Reshaping a minibinder against lumazine synthase

A phenylalanine stands on a loop of 6,7-dimethyl-8-ribityllumazine synthase, an enzyme of riboflavin biosynthesis, offering its ring to an 89-residue helical minibinder. All the structures and outcomes here come from computer prediction, and none from measurement.

The target sequence: MAEKLGMVVSLFNYEITGEMSKRAIERAKEIGAKIVKIVEVPGSFEIPFAAKELLEIKEIEGVVTIGTIIKGGTDHDNVVAHSVARKLLDLSCEYNKPVSLGISGPNITWQQSEKRIEEYAIRAVDSVVKMLRKR

The starting binder: GKFDYMYRQMKKAAKEFKEEFGEEVYEKLKEIAKNSKDFDEAYEKLKELAKENGMSKEERSTAIDIGQFIKFMKKNPDEFSPEELKEFF

Backbone model:
């Protein structure tokens, strides 16, 4: 049976995150998994809240998170990046379900983020699915 | 509320956008955000609006982000105070 995944997508810098999300959906299908629920949030800071909501759904076996933290967007770029990553790790352990960091940055340019769309999307899906298949 | 940081950022961006491109273009941006079927449709129409108005890449990205935030507010009105909603609606 195909693994059932949730996905959180940050709407900030949607020109990048929207493309990342499309590639993640495609990648999941390519490897025999399926993204069955998507939650959009205003920015990367809100990703852990939505990830928690998805993790609470019994049928959701793992969560892919999609975002980008581009240099100079806020005074808080590093705080957001580290805080989000730490909370997602805590949530993954709390719910015993894999959660991936498809969140590029911090300290990258818009062009660097654009070039990394495919890489981050693929790795975010593959890491979740690999964890599910090793159980 | 829980989106206070992004709300303040988008309120500031919208004010600057209105000053740069005018009220008429801003009203078109809001109509696209409110009336589009989903975030992908809004995105494509916001790119068209940016092109029609000669926006730089940075200005286009800002326009898209403002539009997506307005659409998020429309889809999630219970997450915002009446005062916050009135700013954009």
């Amino acid at each position: 049976m195909a693994e059932k995944l949730g996905m959180v997508v940050s709407l900030f810098n949607y020109e990048i995150t929207g493309e990342m999300s499309k590639r993640a959906i495609e990648r999941a299908k390519e490897i025999g998994a399926k993204i069955v629920k998507i939650v959009e949030v205003p920015g990367s800071f809100e990703i852990p809240f939505a990830a928690k909501e998805l993790l609470e759904i019994k049928e959701i076996e793992g969560v892919v998170t999609i975002g980008t933290i581009i240099k100079g967007g806020t005074d808080h770029d590093n705080v957001v990046a580290h805080s989000v990553a730490r909370k997602l790790l805590d949530l993954s352990c709390e719910y015993n379900k894999p959660v991936s960091l498809g969140i590029s940055g911090p300290n990258i340019t818009w062009q660097q983020s654009e070039k990394r769309i495919e890489e981050y999307a693929i790795r975010a899906v593959d890491s979740v699915v690999k964890m599910l298949r090793k159980r | 509320g829980k989106f206070d940081y992004m709300y303040r950022q988008m309120k500031k961006a919208a004010k600057e956008f209105k000053e740069e491109f005018g009220e008429e273009v801003y009203e078109k941006l809001k109509e696209i955000a409110k009336n589009s079927k989903d975030f992908d449709e809004a995105y494509e129409k916001l790119k068209e609006l940016a092109k029609e108005n000669g926006m730089s890449k940075e200005e286009r990205s800002t326009a898209i982000d403002i539009g997506q935030f307005i659409k998020f507010m429309k889809k999630n009105p219970d997450e915002f105070s009446p005062e916050e909603l009135k700013e954009f609606f």

That phenylalanine is the target's F12. With L11 and P42 it forms a nonpolar patch, bordered by Y14 and the acidic E15 and E46. The binder meets this surface with its opening loop and its first, third and fourth helices. Each trial changes the best design so far and is compared with it.

What does R60->K do? The binder's R60, on the fourth helix, forms a salt bridge with the target's E15. Predicted affinity is about the same, and the starting design stays. Lysine makes the same bridge, which suggests that either positive side chain can serve here.

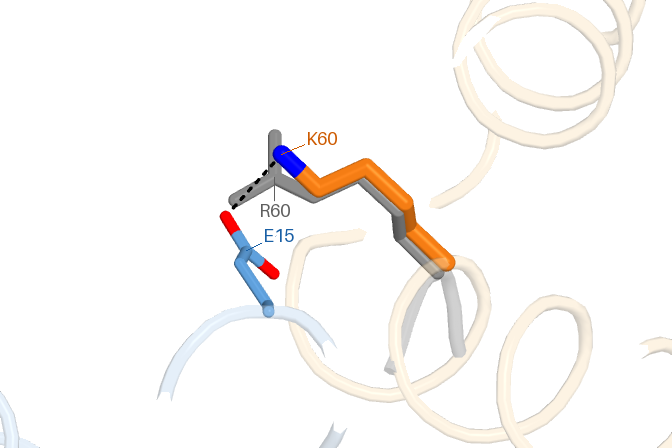
R60->K beside the target's E15, with the old side chain in gray, the new one in orange and the target in blue. In every panel, a dashed line is a polar contact in that particular model; the text follows the consensus of the predictions, so the two can differ.

How about Y5->F with R60->Y? The binder's Y5, on the first helix, rests against the target's T74, while R60 pairs with E15. This variant is expected to be a weaker binder. The new phenylalanine lies against the target's F45 and H76, and the new tyrosine touches E15 without a salt bridge. Losing the charge pair is a plausible cost, though either change could be responsible.

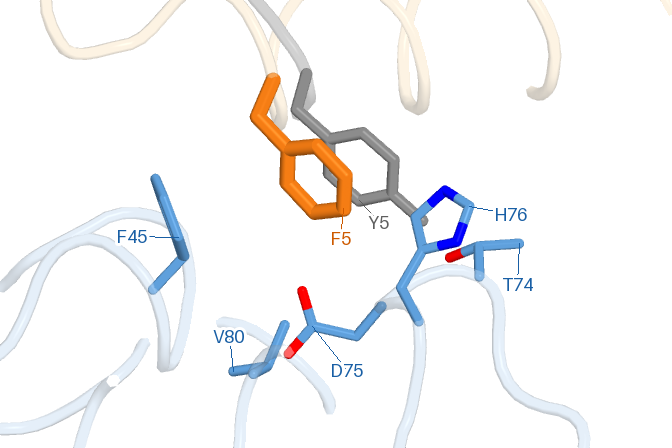
Y5->F with the target's F45, T74, D75, H76 and V80.

What happens with F3->Y and K57->Q? In the binder's opening loop, F3 lies against the target's P42 and E46, and on its fourth helix K57 only grazes W110 and E114. Predicted affinity is higher, and both changes are carried forward. Tyrosine keeps the same partners, while glutamine settles against W110. A hydroxyl may suit the acidic neighborhood, and an amide can lie well on a tryptophan ring, but the credit cannot be divided.

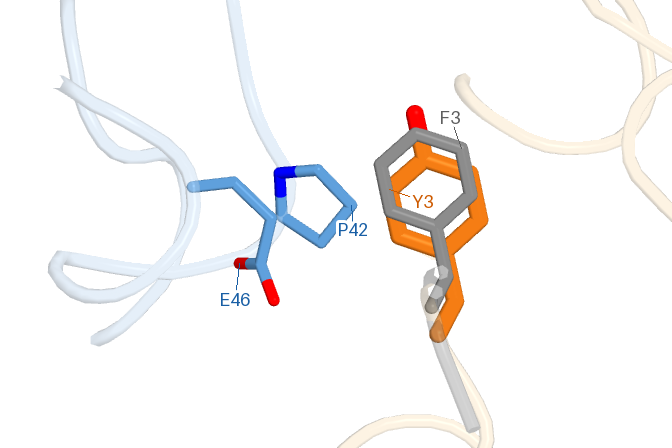
F3->Y with the target's P42 and E46.

And Y5->H together with D65->L? The binder's Y5 now only brushes the target's T74. Its D65, on the fourth helix, touches F12 and hydrogen bonds to the backbone of N13 and Y14. The result is a large predicted loss. Histidine finds no steady partner, leucine touches F12 without the hydrogen bonds, and the binder's M6 and M10 come away from F12. Leucine probably leaves the target's backbone unsatisfied, although the histidine may contribute.

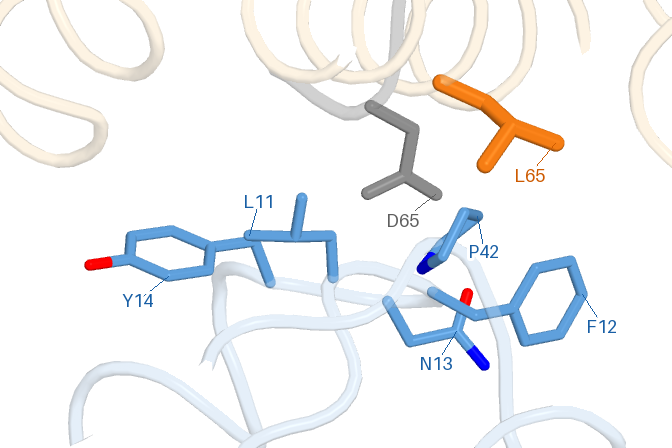
D65->L with the target's L11, F12, N13, Y14 and P42.

What comes of Q57->M alone? The binder's glutamine rests on the target's W110. With methionine, predicted affinity is much lower. The new side chain still meets W110, and the binder's R60 loses some contact with E15, which hardly explains so large a drop. The position may prefer a polar tip.

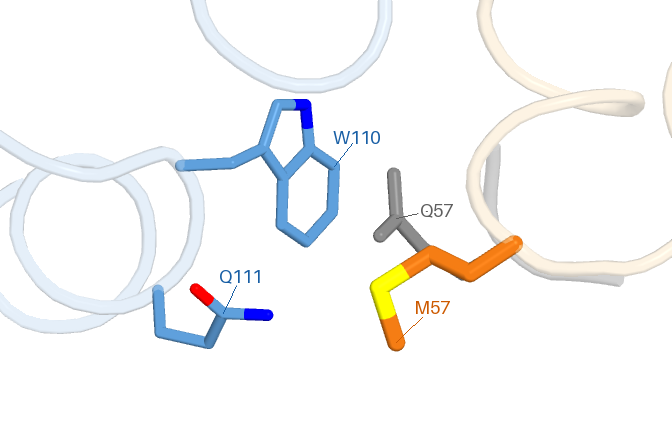
Q57->M with the target's W110 and Q111.

Next, what about Y3->W with Q57->H? The binder's Y3 sits against the target's P42 and E46, and Q57 against W110. The pair is expected to make a far weaker binder. Tryptophan keeps both partners and adds the target's V41, while histidine stays on W110. Either ring might fit awkwardly, but the contacts show no clear cause.

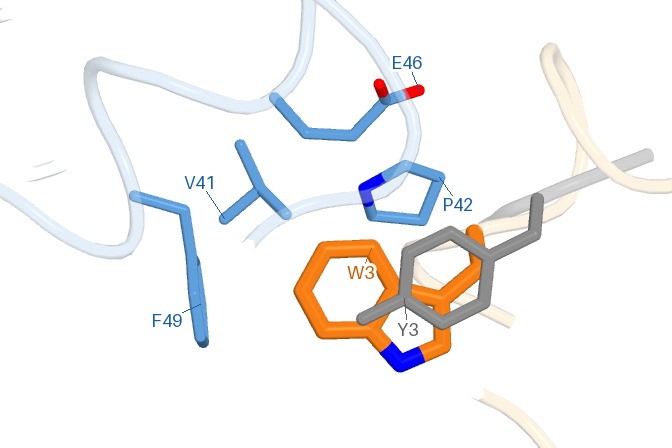
Y3->W with the target's V41, P42, E46 and F49.

How does D65->E fare? The binder's aspartate touches the target's F12 and bonds to the backbone of N13 and Y14. Lengthening it by one carbon brings a predicted loss. Glutamate keeps F12 and the N13 bond but gives up the Y14 bond, and the binder's Y43 loses a hydrogen bond to the target's E19. Since the charge is unchanged, the likely problem is length in a spot close against the target's backbone.

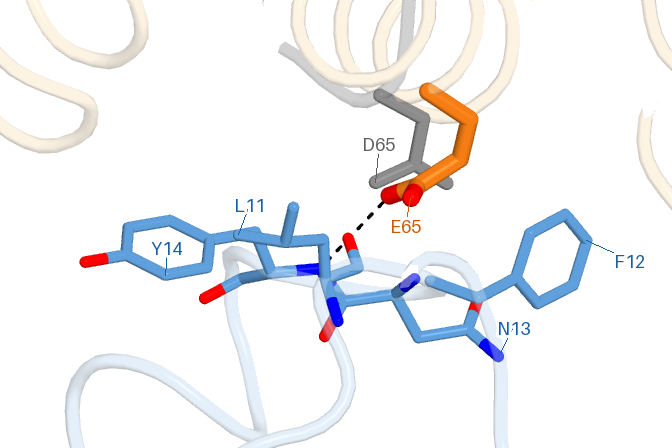
D65->E with the target's L11, F12, N13 and Y14.

What follows from M6->S and Q57->K? The binder's M6, on the first helix, spans the target's F12 and P42, and Q57 lies on W110. Predicted affinity is essentially unchanged, so neither is kept. Serine leaves F12, stays by P42 and hydrogen bonds to E46. Lysine touches W110 and forms a salt bridge with the target's E114. These new polar contacts may offset the lost nonpolar one.

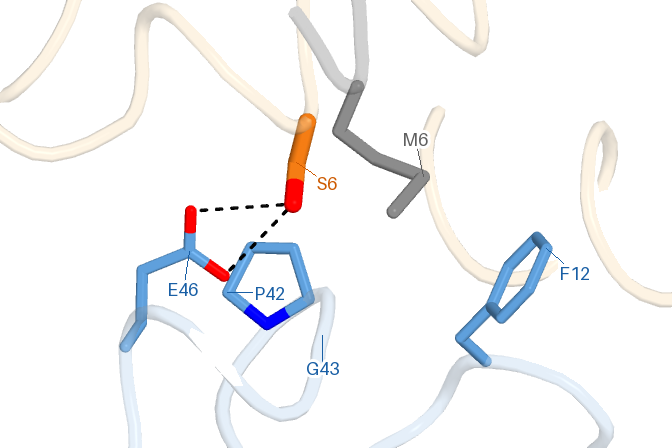
M6->S with the target's F12, P42, G43 and E46.

Where do K2->R and F39->W lead? The binder's K2, in the opening loop, skims the target's E46 and F49, while F39, on the third helix, lies against L11 and E40. There is no clear predicted gain or loss, and the best design so far stays. Arginine rests on F49 and tryptophan extends to Y14, but the binder's R60 and I64 lose some contact with E15. Contact seems to be traded from one place to another.

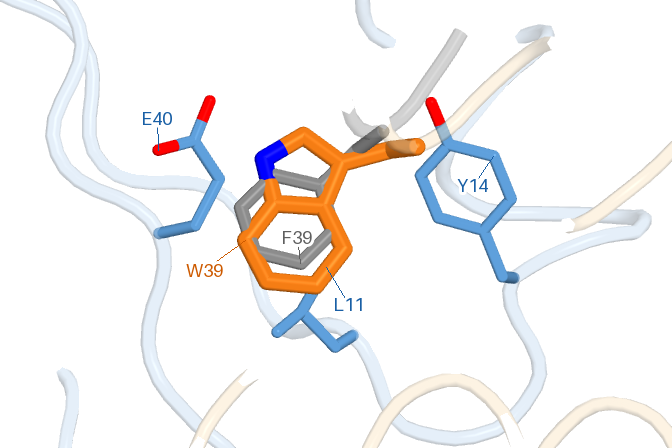
F39->W with the target's L11, Y14 and E40.

What is the effect of F72->S? The binder's F72, on the fourth helix, covers the target's L11 and P42. Predicted affinity is far lower. Serine scarcely reaches either residue, and the other contacts hold. The ring probably matters because it fills this space and shields both nonpolar side chains from water.

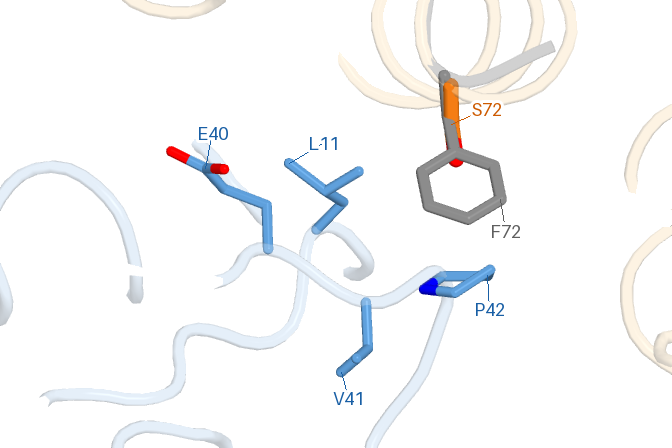
F72->S with the target's L11, E40, V41 and P42.

What about combining R60->F and F72->Q? The binder's R60 touches and pairs with the target's E15, and F72 covers L11 and P42. This is another large predicted loss. The variant cannot be placed reliably on the target, so its contacts are unknown. Removing both a salt bridge and a nonpolar anchor is a likely cause, with the share of each unresolved.

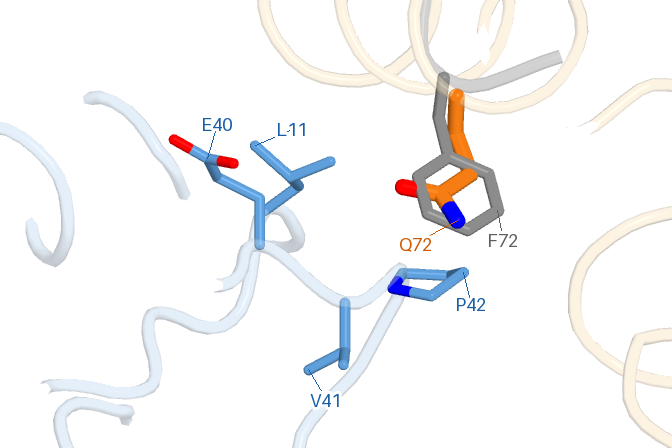
F72->Q, with the variant laid onto the earlier design's pose, beside the target's L11, E40, V41 and P42.

How does F39->W do alongside Q57->E? The binder's F39 meets the target's L11 and E40, and Q57 meets W110. The variant is expected to be a much weaker binder. Tryptophan again adds Y14, while glutamate only brushes W110 and Q111. Because the tryptophan was tolerated in an earlier pair, suspicion falls on glutamate, whose charge may be repelled by the target's nearby E114.

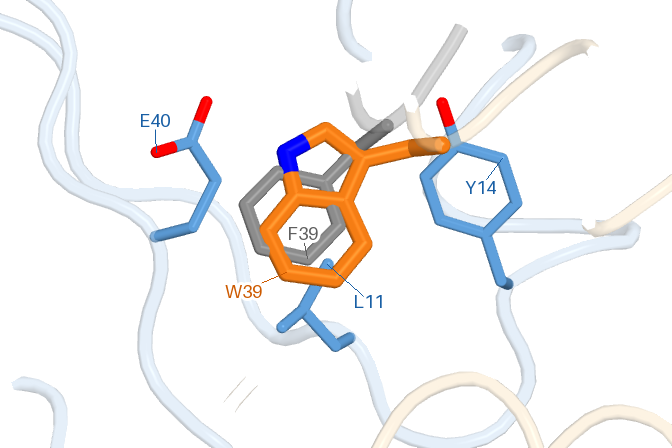
F39->W with the target's L11, Y14 and E40.

What does D65->N bring? The binder's aspartate touches the target's F12 and bonds to the backbone of N13 and Y14. It brings a predicted gain, and asparagine joins Y3 and Q57 in the best design so far. It keeps F12 and the N13 bond, and the binder's K2 settles on the target's F49. The Y14 bond and some contacts with E15 and E19 go, as they did with glutamate, so those appear dispensable. The likely advantage is keeping aspartate's size while shedding a negative charge on an acidic surface.

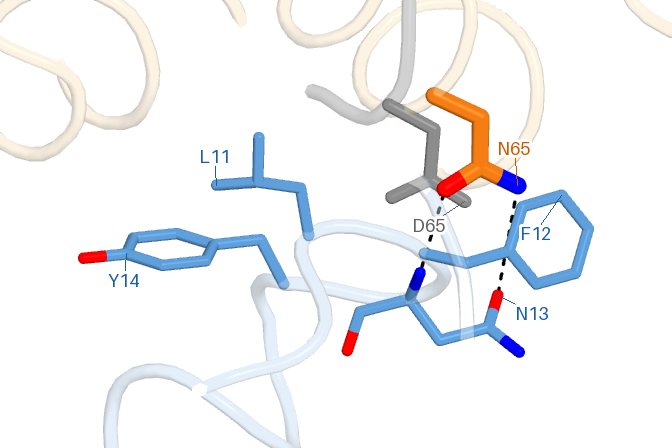
D65->N with the target's L11, F12, N13 and Y14.

And M10->Y? The binder's M10, on the first helix, leans on the target's F12. Predicted affinity is lower with tyrosine. It also touches F12, so the contacts do not explain the difference. A flexible methionine may mold to the target's ring better than a rigid aromatic can.

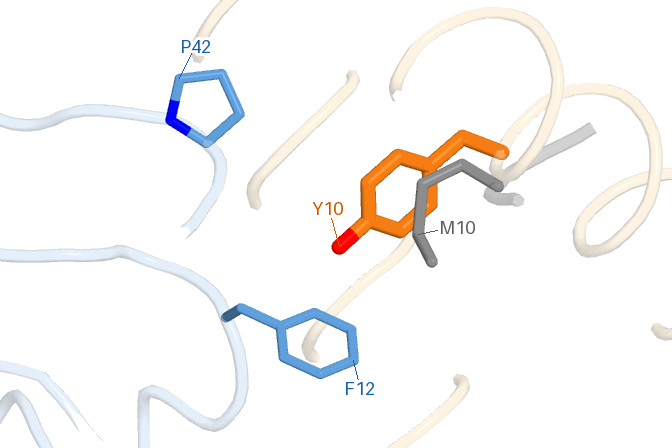
M10->Y with the target's F12 and P42.

What happens when R60->K accompanies Q68->S? On the binder's fourth helix, R60 bridges to the target's E15 and Q68 lies against Y14. The outcome is a predicted loss. Lysine now hardly reaches E15, and serine makes only faint contact with L11 and Y14, although the binder's Q57 gains a hydrogen bond to E15. Lysine alone was neutral in the starting design, which points toward the shortened side chain at 68, but this time the salt bridge is gone too.

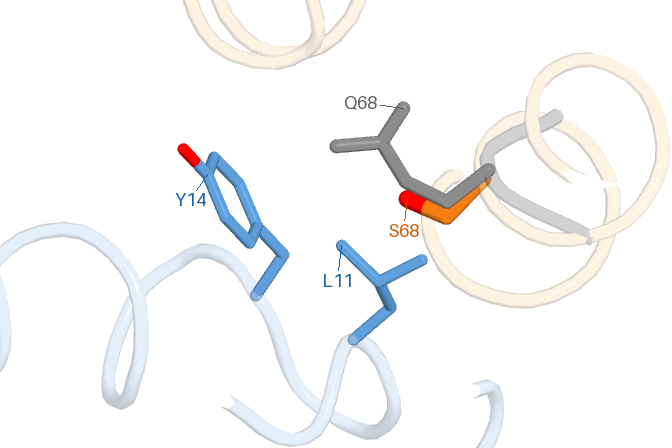
Q68->S with the target's L11 and Y14.

How about K2->A with Q57->E? The binder's K2 rests on the target's F49, and Q57 on W110. This design is expected to be a weaker binder. Alanine has no lasting contact, and glutamate leaves W110 and just grazes Q111. Both changes remove a contact and make the binder more negative against an acidic site, so either could account for the result.

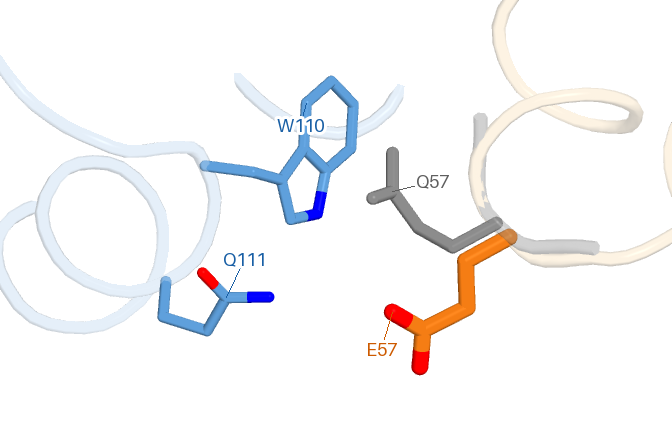
Q57->E with the target's W110 and Q111.

What does Q57->I do by itself? The binder's glutamine again starts out against the target's W110. Predicted affinity is lower. Isoleucine keeps that contact, as methionine did, so touching the tryptophan is evidently not enough. Both results fit a preference for a long, flexible side chain with a polar end.

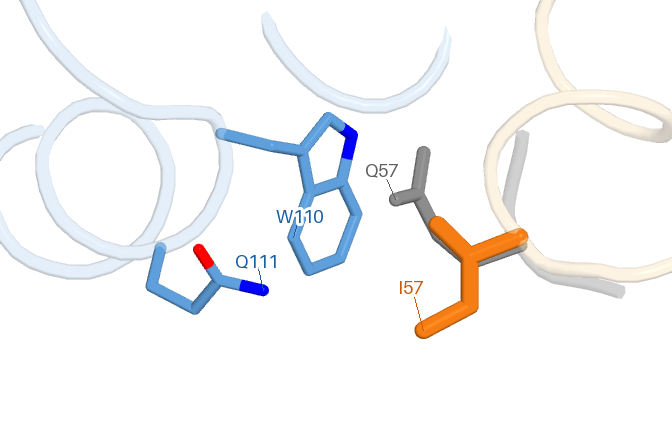
Q57->I with the target's W110 and Q111.

What comes of N65->Y? The binder's asparagine touches the target's F12 and bonds to the N13 backbone. The predicted loss is large. Tyrosine stays against F12 but loses the hydrogen bond. As in the leucine variant, the position seems to need a compact polar group that can meet the backbone.

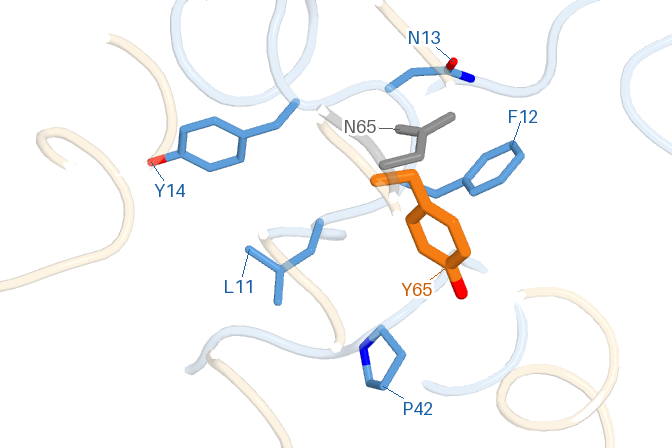
N65->Y with the target's L11, F12, N13, Y14 and P42.

The best design overall carries F3->Y, K57->Q and D65->N. Its predicted affinity is much higher than the starting binder's, and its interface is modelled with confidence.

The final sequence: GKYDYMYRQMKKAAKEFKEEFGEEVYEKLKEIAKNSKDFDEAYEKLKELAKENGMSQEERSTAINIGQFIKFMKKNPDEFSPEELKEFF

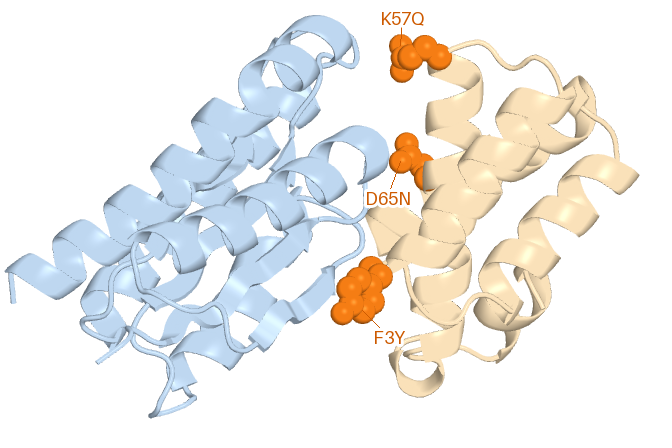
The whole final complex, with the target in pale blue, the binder in pale orange and the side chains that differ from the start as orange spheres.

For this target, the predictions favor nonpolar cover over L11, F12 and P42, with well-placed polar groups around it. On the binder, that means a large nonpolar side chain such as phenylalanine at 72, methionine over tyrosine at 10, and a short, neutral hydrogen bonder at 65, where asparagine meets the target's N13 backbone. The binder's F69 also covers the target's P42, and its D40 and Y43 meet Y14, but these were never varied.

Toward the edges, the evidence comes mostly from paired changes. It favors tyrosine at binder position 3 beside the target's P42 and E46, a positive side chain at 60 for E15, and glutamine at 68 against Y14. At 57, facing the target's W110, glutamine is favored and lysine may also serve. Binder positions 2, 6 and 39 show some latitude.

The things to avoid on the binder are a small or polar residue at 72, anything long or nonpolar at 65, and nonpolar or acidic side chains at 57. Extra bulk and extra contacts do not by themselves raise predicted affinity on this surface.